Mutating an antibody Fv against ribosomal protein uL30

The target is the bacterial large ribosomal subunit protein uL30: MWYLTDKKAKAMGKIRITQIRSQINRPKNQKLTLEALGLKKNQQSVEHEETPQIKGMVNKVKHLVKVENV

The starting Fv, numbered sequentially along its heavy (H:) and light (L:) chains, is: VH: QVQLVQSGAEVKKPGASVKVSCKAFGYTSTSYFMHWVRQAPGQGLEWVGWIFPHTGITNYAQKFQGRVTMTRDTSISTAYMELSRLRSDDTAVYYCARDYDLIPGFGIWGQGTMVTVSS VL: DIQMTQSPSSVSASVGDRVTIACRASESIDSTFNWYQQRPGKAPQLLIYAASKLQSGVPSRFSGSGSGTDFTLTINSLQPEDFATYYCQQNDIVGGTFGGGTKLEIK

Structure prediction before any mutation:
Amino acid sequence: MWYLTDKKAKAMGKIRITQIRSQINRPKNQKLTLEALGLKKNQQSVEHEETPQIKGMVNKVKHLVKVENV
Amino acid sequence: QVQLVQSGAEVKKPGASVKVSCKAFGYTSTSYFMHWVRQAPGQGLEWVGWIFPHTGITNYAQKFQGRVTMTRDTSISTAYMELSRLRSDDTAVYYCARDYDLIPGFGIWGQGTMVTVSS
Amino acid sequence: DIQMTQSPSSVSASVGDRVTIACRASESIDSTFNWYQQRPGKAPQLLIYAASKLQSGVPSRFSGSGSGTDFTLTINSLQPEDFATYYCQQNDIVGGTFGGGTKLEIK
């Protein structure tokens, strides 16, 4: 998978996002953010292209995940 | 030129299903929420739900839970909304829309798809 | 779920007038708040985001303000192209809720 962006957009690297804390008893918006990233349980990892949207989502749940460059 | 182009108008009978498509041009990223919003004739805007195309995860307004299914085909940059067990009050224009980068509003809208449900 | 109440539901005004449209949320909003303009037969267009920030290309005669539960859209010196329907919206990952709309008509 790849995307076409206008010529002003810069190439984005990939990040690995790992859930390190439970989403139980978290506000609904945090749970949905993790779910939209593809995370359901602790120790699960997903890889995403580091777009502005993904960075914003990670920021909303930064206390529940760890992020590594891939 | 970022653009969303929707499938053509549909006429359906009560009890049928309809599937509306929304094809993205000018970008192919799947890491943006695609929203669906409908508008019955002479009425306001009603949010139906979103899909996150990269993961396929969805979230639907409670009113549509159990009748709506949102899917996507990332290989052709297309999102779909299917509404089942149609009723006459489902007659509306259905829009796809998305956020644009760092702007937290729906900055990009499809042209709308009229769905008419009549006996 | 948050309910968004717009008032008035319609307003009749003349070119050059100042118009203010109100939107009230049923509970305090800590997510983003937006305004849209919709011309007859067209898709809505984003007008104002984050309560007060103008989308690119929106004339400065438009302004938005408010926080918490009470928000306003103000149009200074109405122009002919401003006669449209306006919608407020609370936008959150759990759902985006629109107000009922305000139709702005020429007197």

All structures and mutation effects here come from a prediction model, and none is measured.

The first variant combines H:G26A and H:Y27R in CDR-H1 with L:D92I in CDR-L3. Neither heavy-chain residue has a steady target contact, and L:D92 only grazes target N29. The calculation strongly disfavors the combination, so the starting design remains the current lead. No reliable pose emerges, and with so little contact to lose, the cause is unclear.

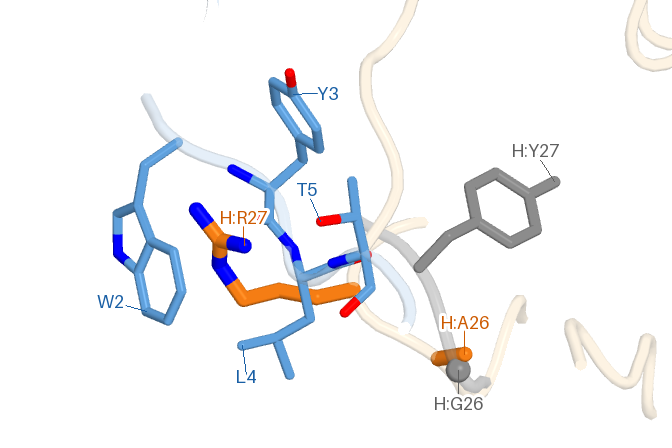
H:Y27R and H:G26A are shown with target W2, Y3, L4 and T5, with old side chains in gray, new ones in orange and target residues in blue. Each close-up shows one of several predicted models, with close polar atoms joined by dashes; the text goes by what most predictions agree on, which may be fewer bonds.

Next come H:I57A in CDR-H2 and H:D101G and H:L102F in CDR-H3. H:I57 rests against target E35 and A36, H:D101 brushes target P52 and Q53, and H:L102 sits on P52. The predicted effect is large and positive, and this variant becomes the current lead. The pose shifts: H:A57 keeps light contact with target E35 and A36, H:G101 grazes Q53, and H:F102 just reaches target G56 and K60. Glycine may let the loop turn the new ring toward this helical patch, but the gain cannot be assigned to any one mutation.

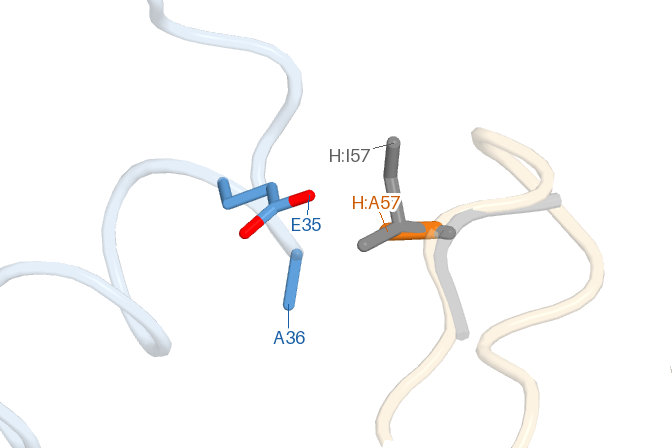
H:I57A is shown with target E35 and A36.

On that background, H:S31D, H:I103G and L:K53N are tried together. H:S31, in CDR-H1, lies against target I54, while the other two, in CDR-H3 and CDR-L2, make no lasting contact. This variant is inferior by the score and is dropped. H:D31 trades the I54 contact for a backbone hydrogen bond to target Q53, H:H54 hydrogen bonds to target H48, and H:A57 settles against target A36. These additions apparently do not repay the cost of the mutations.

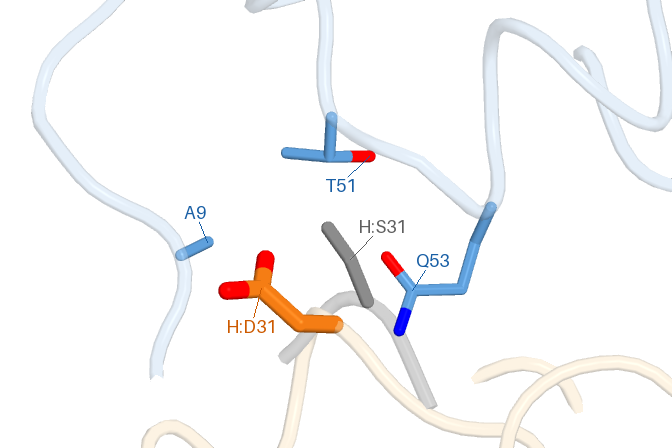
H:S31D is shown with target A9, T51 and Q53.

H:F52N and H:F102H replace two phenylalanines with more polar residues. H:F52, in CDR-H2, covers target A36, I54 and M57, and H:F102 lightly touches target G56 and K60. The pair is expected to reduce affinity sharply, and the model cannot place the variant with confidence. A small amide is a poor substitute for a ring on a hydrophobic patch, so H:F52N is a plausible cause, although the histidine may contribute.

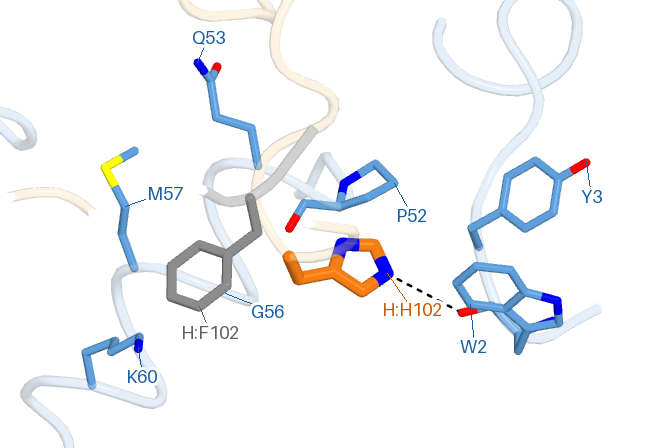
H:F102H is shown with target residues including P52, Q53, G56, M57 and K60.

H:S31N changes only the serine that lies against target I54. The calculation disfavors it. The asparagine skims target E49, T51, Q53 and I54 without settling on any, and H:H54 again gains a hydrogen bond to target H48. The likely reading is that a small residue fits closely here, whereas a longer polar one makes only loose contacts.

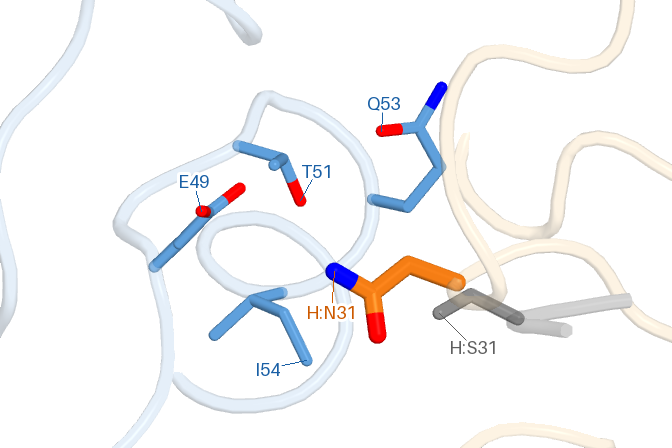
H:S31N is shown with target E49, T51, Q53 and I54.

Another variant joins H:W50F and H:N59L in CDR-H2 with the reversion H:F102L. In the current lead, H:W50 grazes target L32 and A36, H:N59 leans on L32, and H:F102 brushes target G56 and K60. The predicted effect is strongly negative, with no dependable pose to inspect. Leucine beside target L32 sounds like a good hydrophobic match, but any benefit is lost in this combination, perhaps because two aromatic side chains shrink at once.

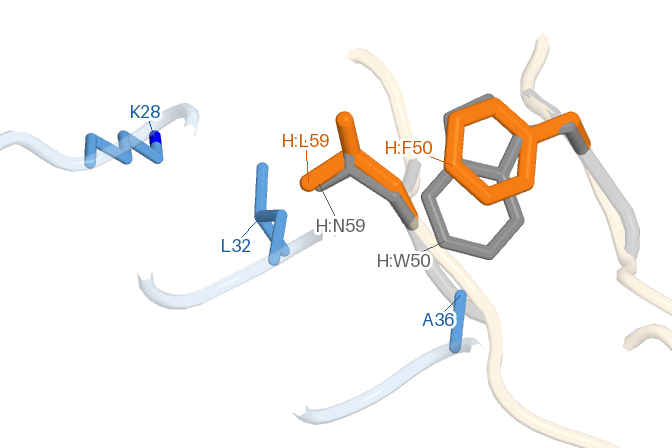
H:W50F and H:N59L are shown with target K28, L32 and A36.

H:F33L, H:T58D and H:F102I alter all three heavy-chain CDRs. H:F33 presses on target A36, Q53 and M57, H:T58 has no steady contact, and H:F102 sits lightly by target G56 and K60. By the score, the result is inferior to the current lead. H:L33 keeps Q53 and M57 but loses A36, and H:I102 moves to target P52 and K55. In the shifted pose, H:S31 and H:Y32 meet target T51, the serine adding a backbone hydrogen bond. The ring at H:33 may span the two target helices better than leucine can, though that mutation is not isolated.

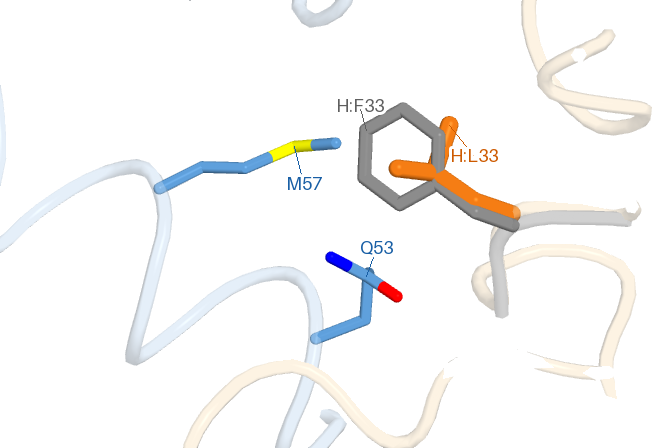
H:F33L is shown with target Q53 and M57.

The next combination is H:F52W, H:F102N and L:D92H. H:F52 occupies the patch formed by target A36, I54 and M57, while H:F102 grazes target G56 and K60 and L:D92 grazes target N29 and K60. The set is heavily disfavored by the calculation and yields no trustworthy complex. Tryptophan may be too large for the space that phenylalanine fills. However, both variants that change H:F52 also remove H:F102, so those effects cannot be separated.

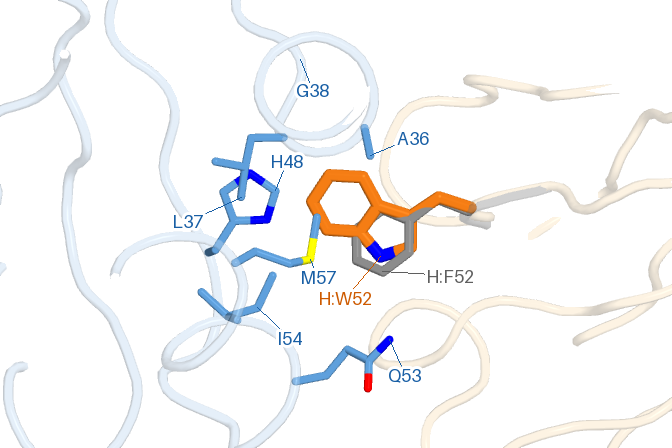
H:F52W is shown with target residues including A36, L37, I54 and M57.

H:S31D is now tested alone, replacing the serine next to target I54. It is expected to reduce affinity. As before, the aspartate makes a backbone hydrogen bond to target Q53, and H:H54 bonds to target H48. This mutation is therefore enough to incur a penalty without its earlier partners. Aspartate and asparagine both loosen the I54 contact, which suggests a problem of size or shape more than of charge.

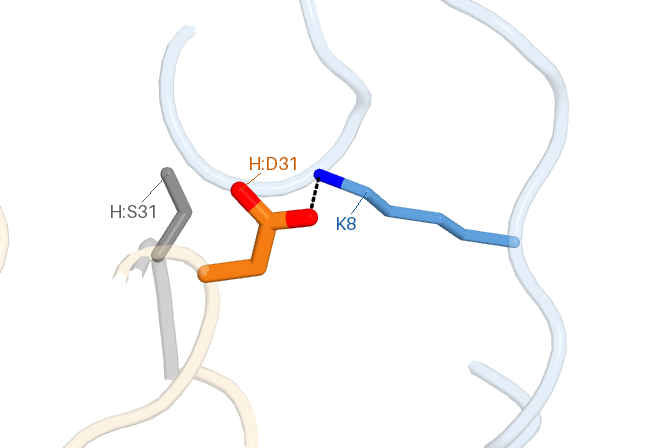
H:S31D is shown with target K8.

H:S29F and H:H54G add a ring to CDR-H1 and take one from CDR-H2. H:S29 has no regular target partner, and H:H54 rests on target H48. The predicted effect is about neutral, and the current lead is kept. Neither new residue holds a target contact, and H:S31 moves from target I54 to T51. Unless the two mutations offset each other, the histidine contact looks dispensable. Serine at H:31 can apparently also give up I54 when it finds another close fit.

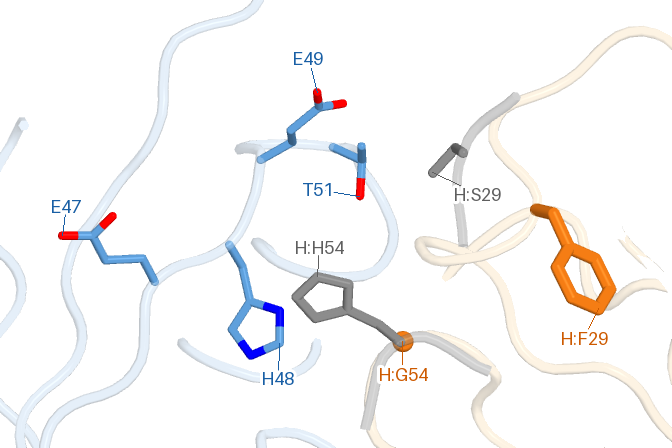
H:H54G and H:S29F are shown with target E47, H48, E49 and T51.

In CDR-L3, L:V94H replaces a valine that nestles against target K28, N29 and L32. This variant is far inferior by the score. The histidine keeps all those partners and even adds a hydrogen bond to the backbone of N29, so the contacts alone do not explain the loss. A larger, polar ring may crowd the helix or be costly to strip of water.

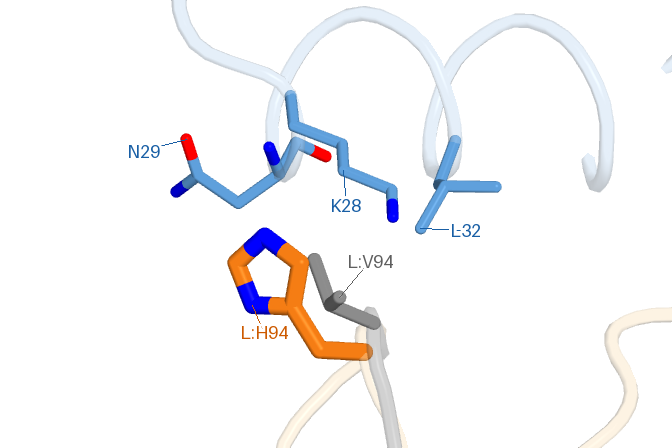
L:V94H is shown with target K28, N29 and L32.

L:V94A shortens the same valine on target K28, N29 and L32. Predicted affinity is essentially unchanged, and valine stays in the current lead. The alanine only brushes N29 and L32, while L:D92 gains a hydrogen bond to N29 that may compensate for the lost packing. The site seems to accept a smaller nonpolar residue much more readily than a bulky polar one.

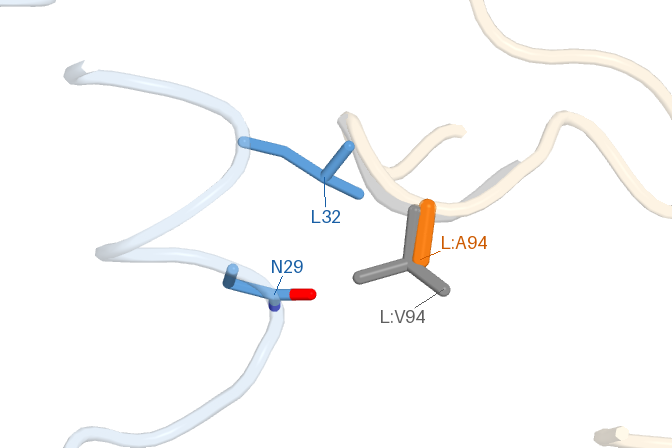
L:V94A is shown with target N29 and L32.

H:F33Y and L:V94Y put tyrosine at two contact positions. H:F33 lies on target A36, Q53 and M57, and L:V94 on target K28, N29 and L32. A large loss of affinity is expected, and the binding pose becomes uncertain. Excess bulk at L:94 would agree with the histidine and alanine results, but the extra hydroxyl at H:33 could also sit badly on a mostly nonpolar surface.

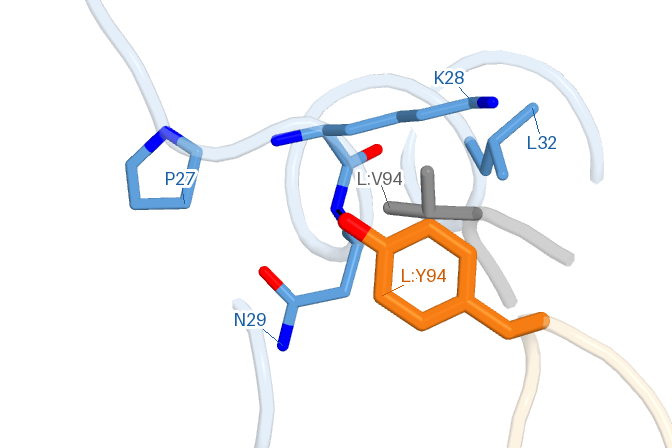
L:V94Y is shown with target P27, K28, N29 and L32.

H:Y100L changes a CDR-H3 residue that has no steady contact with the target. The calculation favors it, and it is carried into the current lead. The leucine makes no steady contact either, so the interface offers no direct explanation. It might help the loop position nearby H:F102, but that is conjecture.

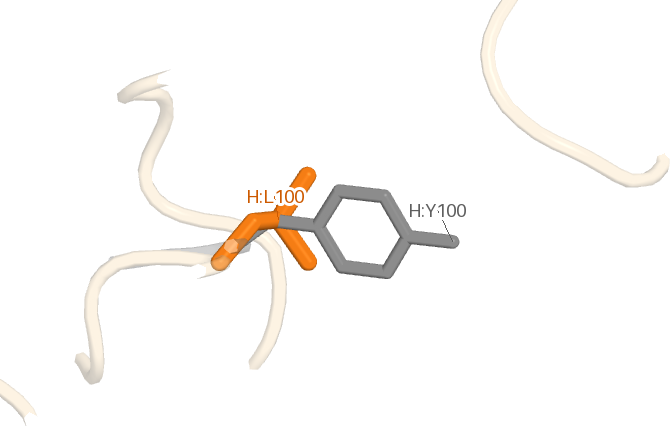
H:Y100L is shown, with no target residue close enough to draw.

H:T55D in CDR-H2 is then paired with L:I93Y in CDR-L3. H:T55 hydrogen bonds to the backbone of target A36 and fits against A36, L37 and G38, while L:I93 lies along target N29, L32 and T33. The predicted effect is severely negative, and no convincing pose is found. Aspartate loses threonine's methyl group and cannot normally donate a side-chain hydrogen bond to a backbone carbonyl, and tyrosine may overfill the isoleucine site. Either could account for the result.

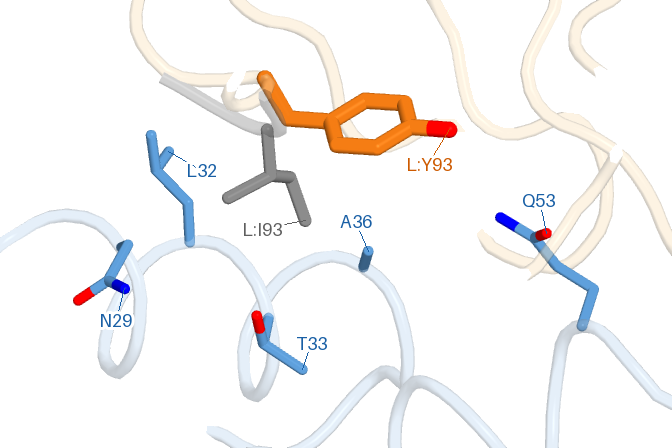
L:I93Y is shown with target N29, L32, T33, A36 and Q53.

H:Y27L in CDR-H1 and H:P104G in CDR-H3 replace two residues with no persistent target contact. Together they are expected to enhance affinity, and the variant becomes the current lead. Neither new residue engages the target, and H:H54 stops resting on target H48, another sign that this contact is optional. A change in loop shape or flexibility may be responsible, but neither mutation can be credited separately.

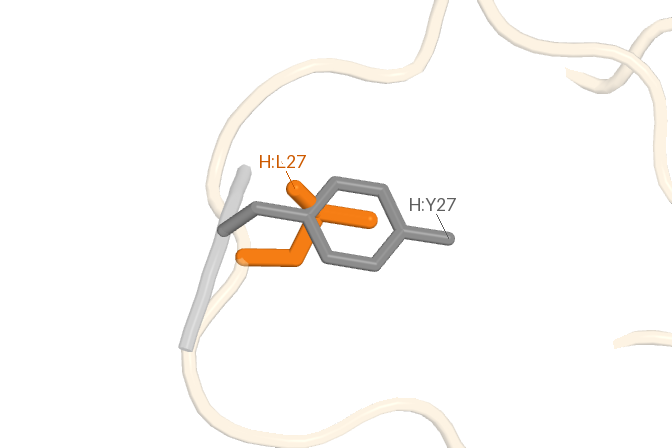
H:Y27L is shown, with no target residue near enough to include.

The best design overall carries H:Y27L, H:I57A, H:Y100L, H:D101G, H:L102F and H:P104G, with the light chain unchanged. It is far superior to the start by the score, and its interface is predicted with confidence.

Its sequence is: VH: QVQLVQSGAEVKKPGASVKVSCKAFGLTSTSYFMHWVRQAPGQGLEWVGWIFPHTGATNYAQKFQGRVTMTRDTSISTAYMELSRLRSDDTAVYYCARDLGFIGGFGIWGQGTMVTVSS VL: DIQMTQSPSSVSASVGDRVTIACRASESIDSTFNWYQQRPGKAPQLLIYAASKLQSGVPSRFSGSGSGTDFTLTINSLQPEDFATYYCQQNDIVGGTFGGGTKLEIK

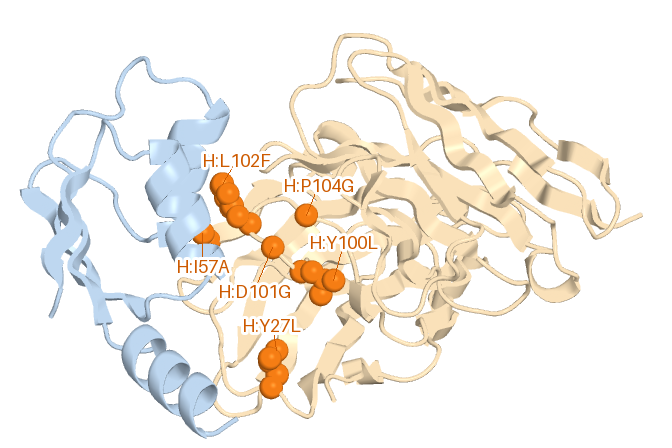
The whole final complex is shown with the target in pale blue, the binder in pale orange and side chains that differ from the start as orange spheres.

Against this target, the predictions favor close, mostly nonpolar packing on two helical stretches, K28 to L37 and Q53 to K60. Phenylalanines at H:33 and H:52 bridge target A36 and M57, with H:F52 also covering I54. In the final model, a third at H:102 lies against target T33, G56, M57 and K60. Every variant that replaces one of these rings is disfavored, although always with other mutations present.

Around that core, the favored design keeps threonine at H:55 to hydrogen bond to the backbone of target A36, alanine at H:57 against the same residue, and H:W50 and H:N59 on target L32. A small serine suits H:31. The light chain meets the first helical stretch with aliphatic side chains, isoleucine at L:93 and valine at L:94, where alanine does about as well.

The predictions argue most directly against aspartate or asparagine at H:31 and histidine at L:94. From combinations only, they also caution against aspartate at H:55 and tyrosine at L:93 or L:94. Extra hydrogen bonds do not by themselves improve predicted affinity, whereas some changes to loop residues outside the contact surface do, as H:Y100L shows on its own.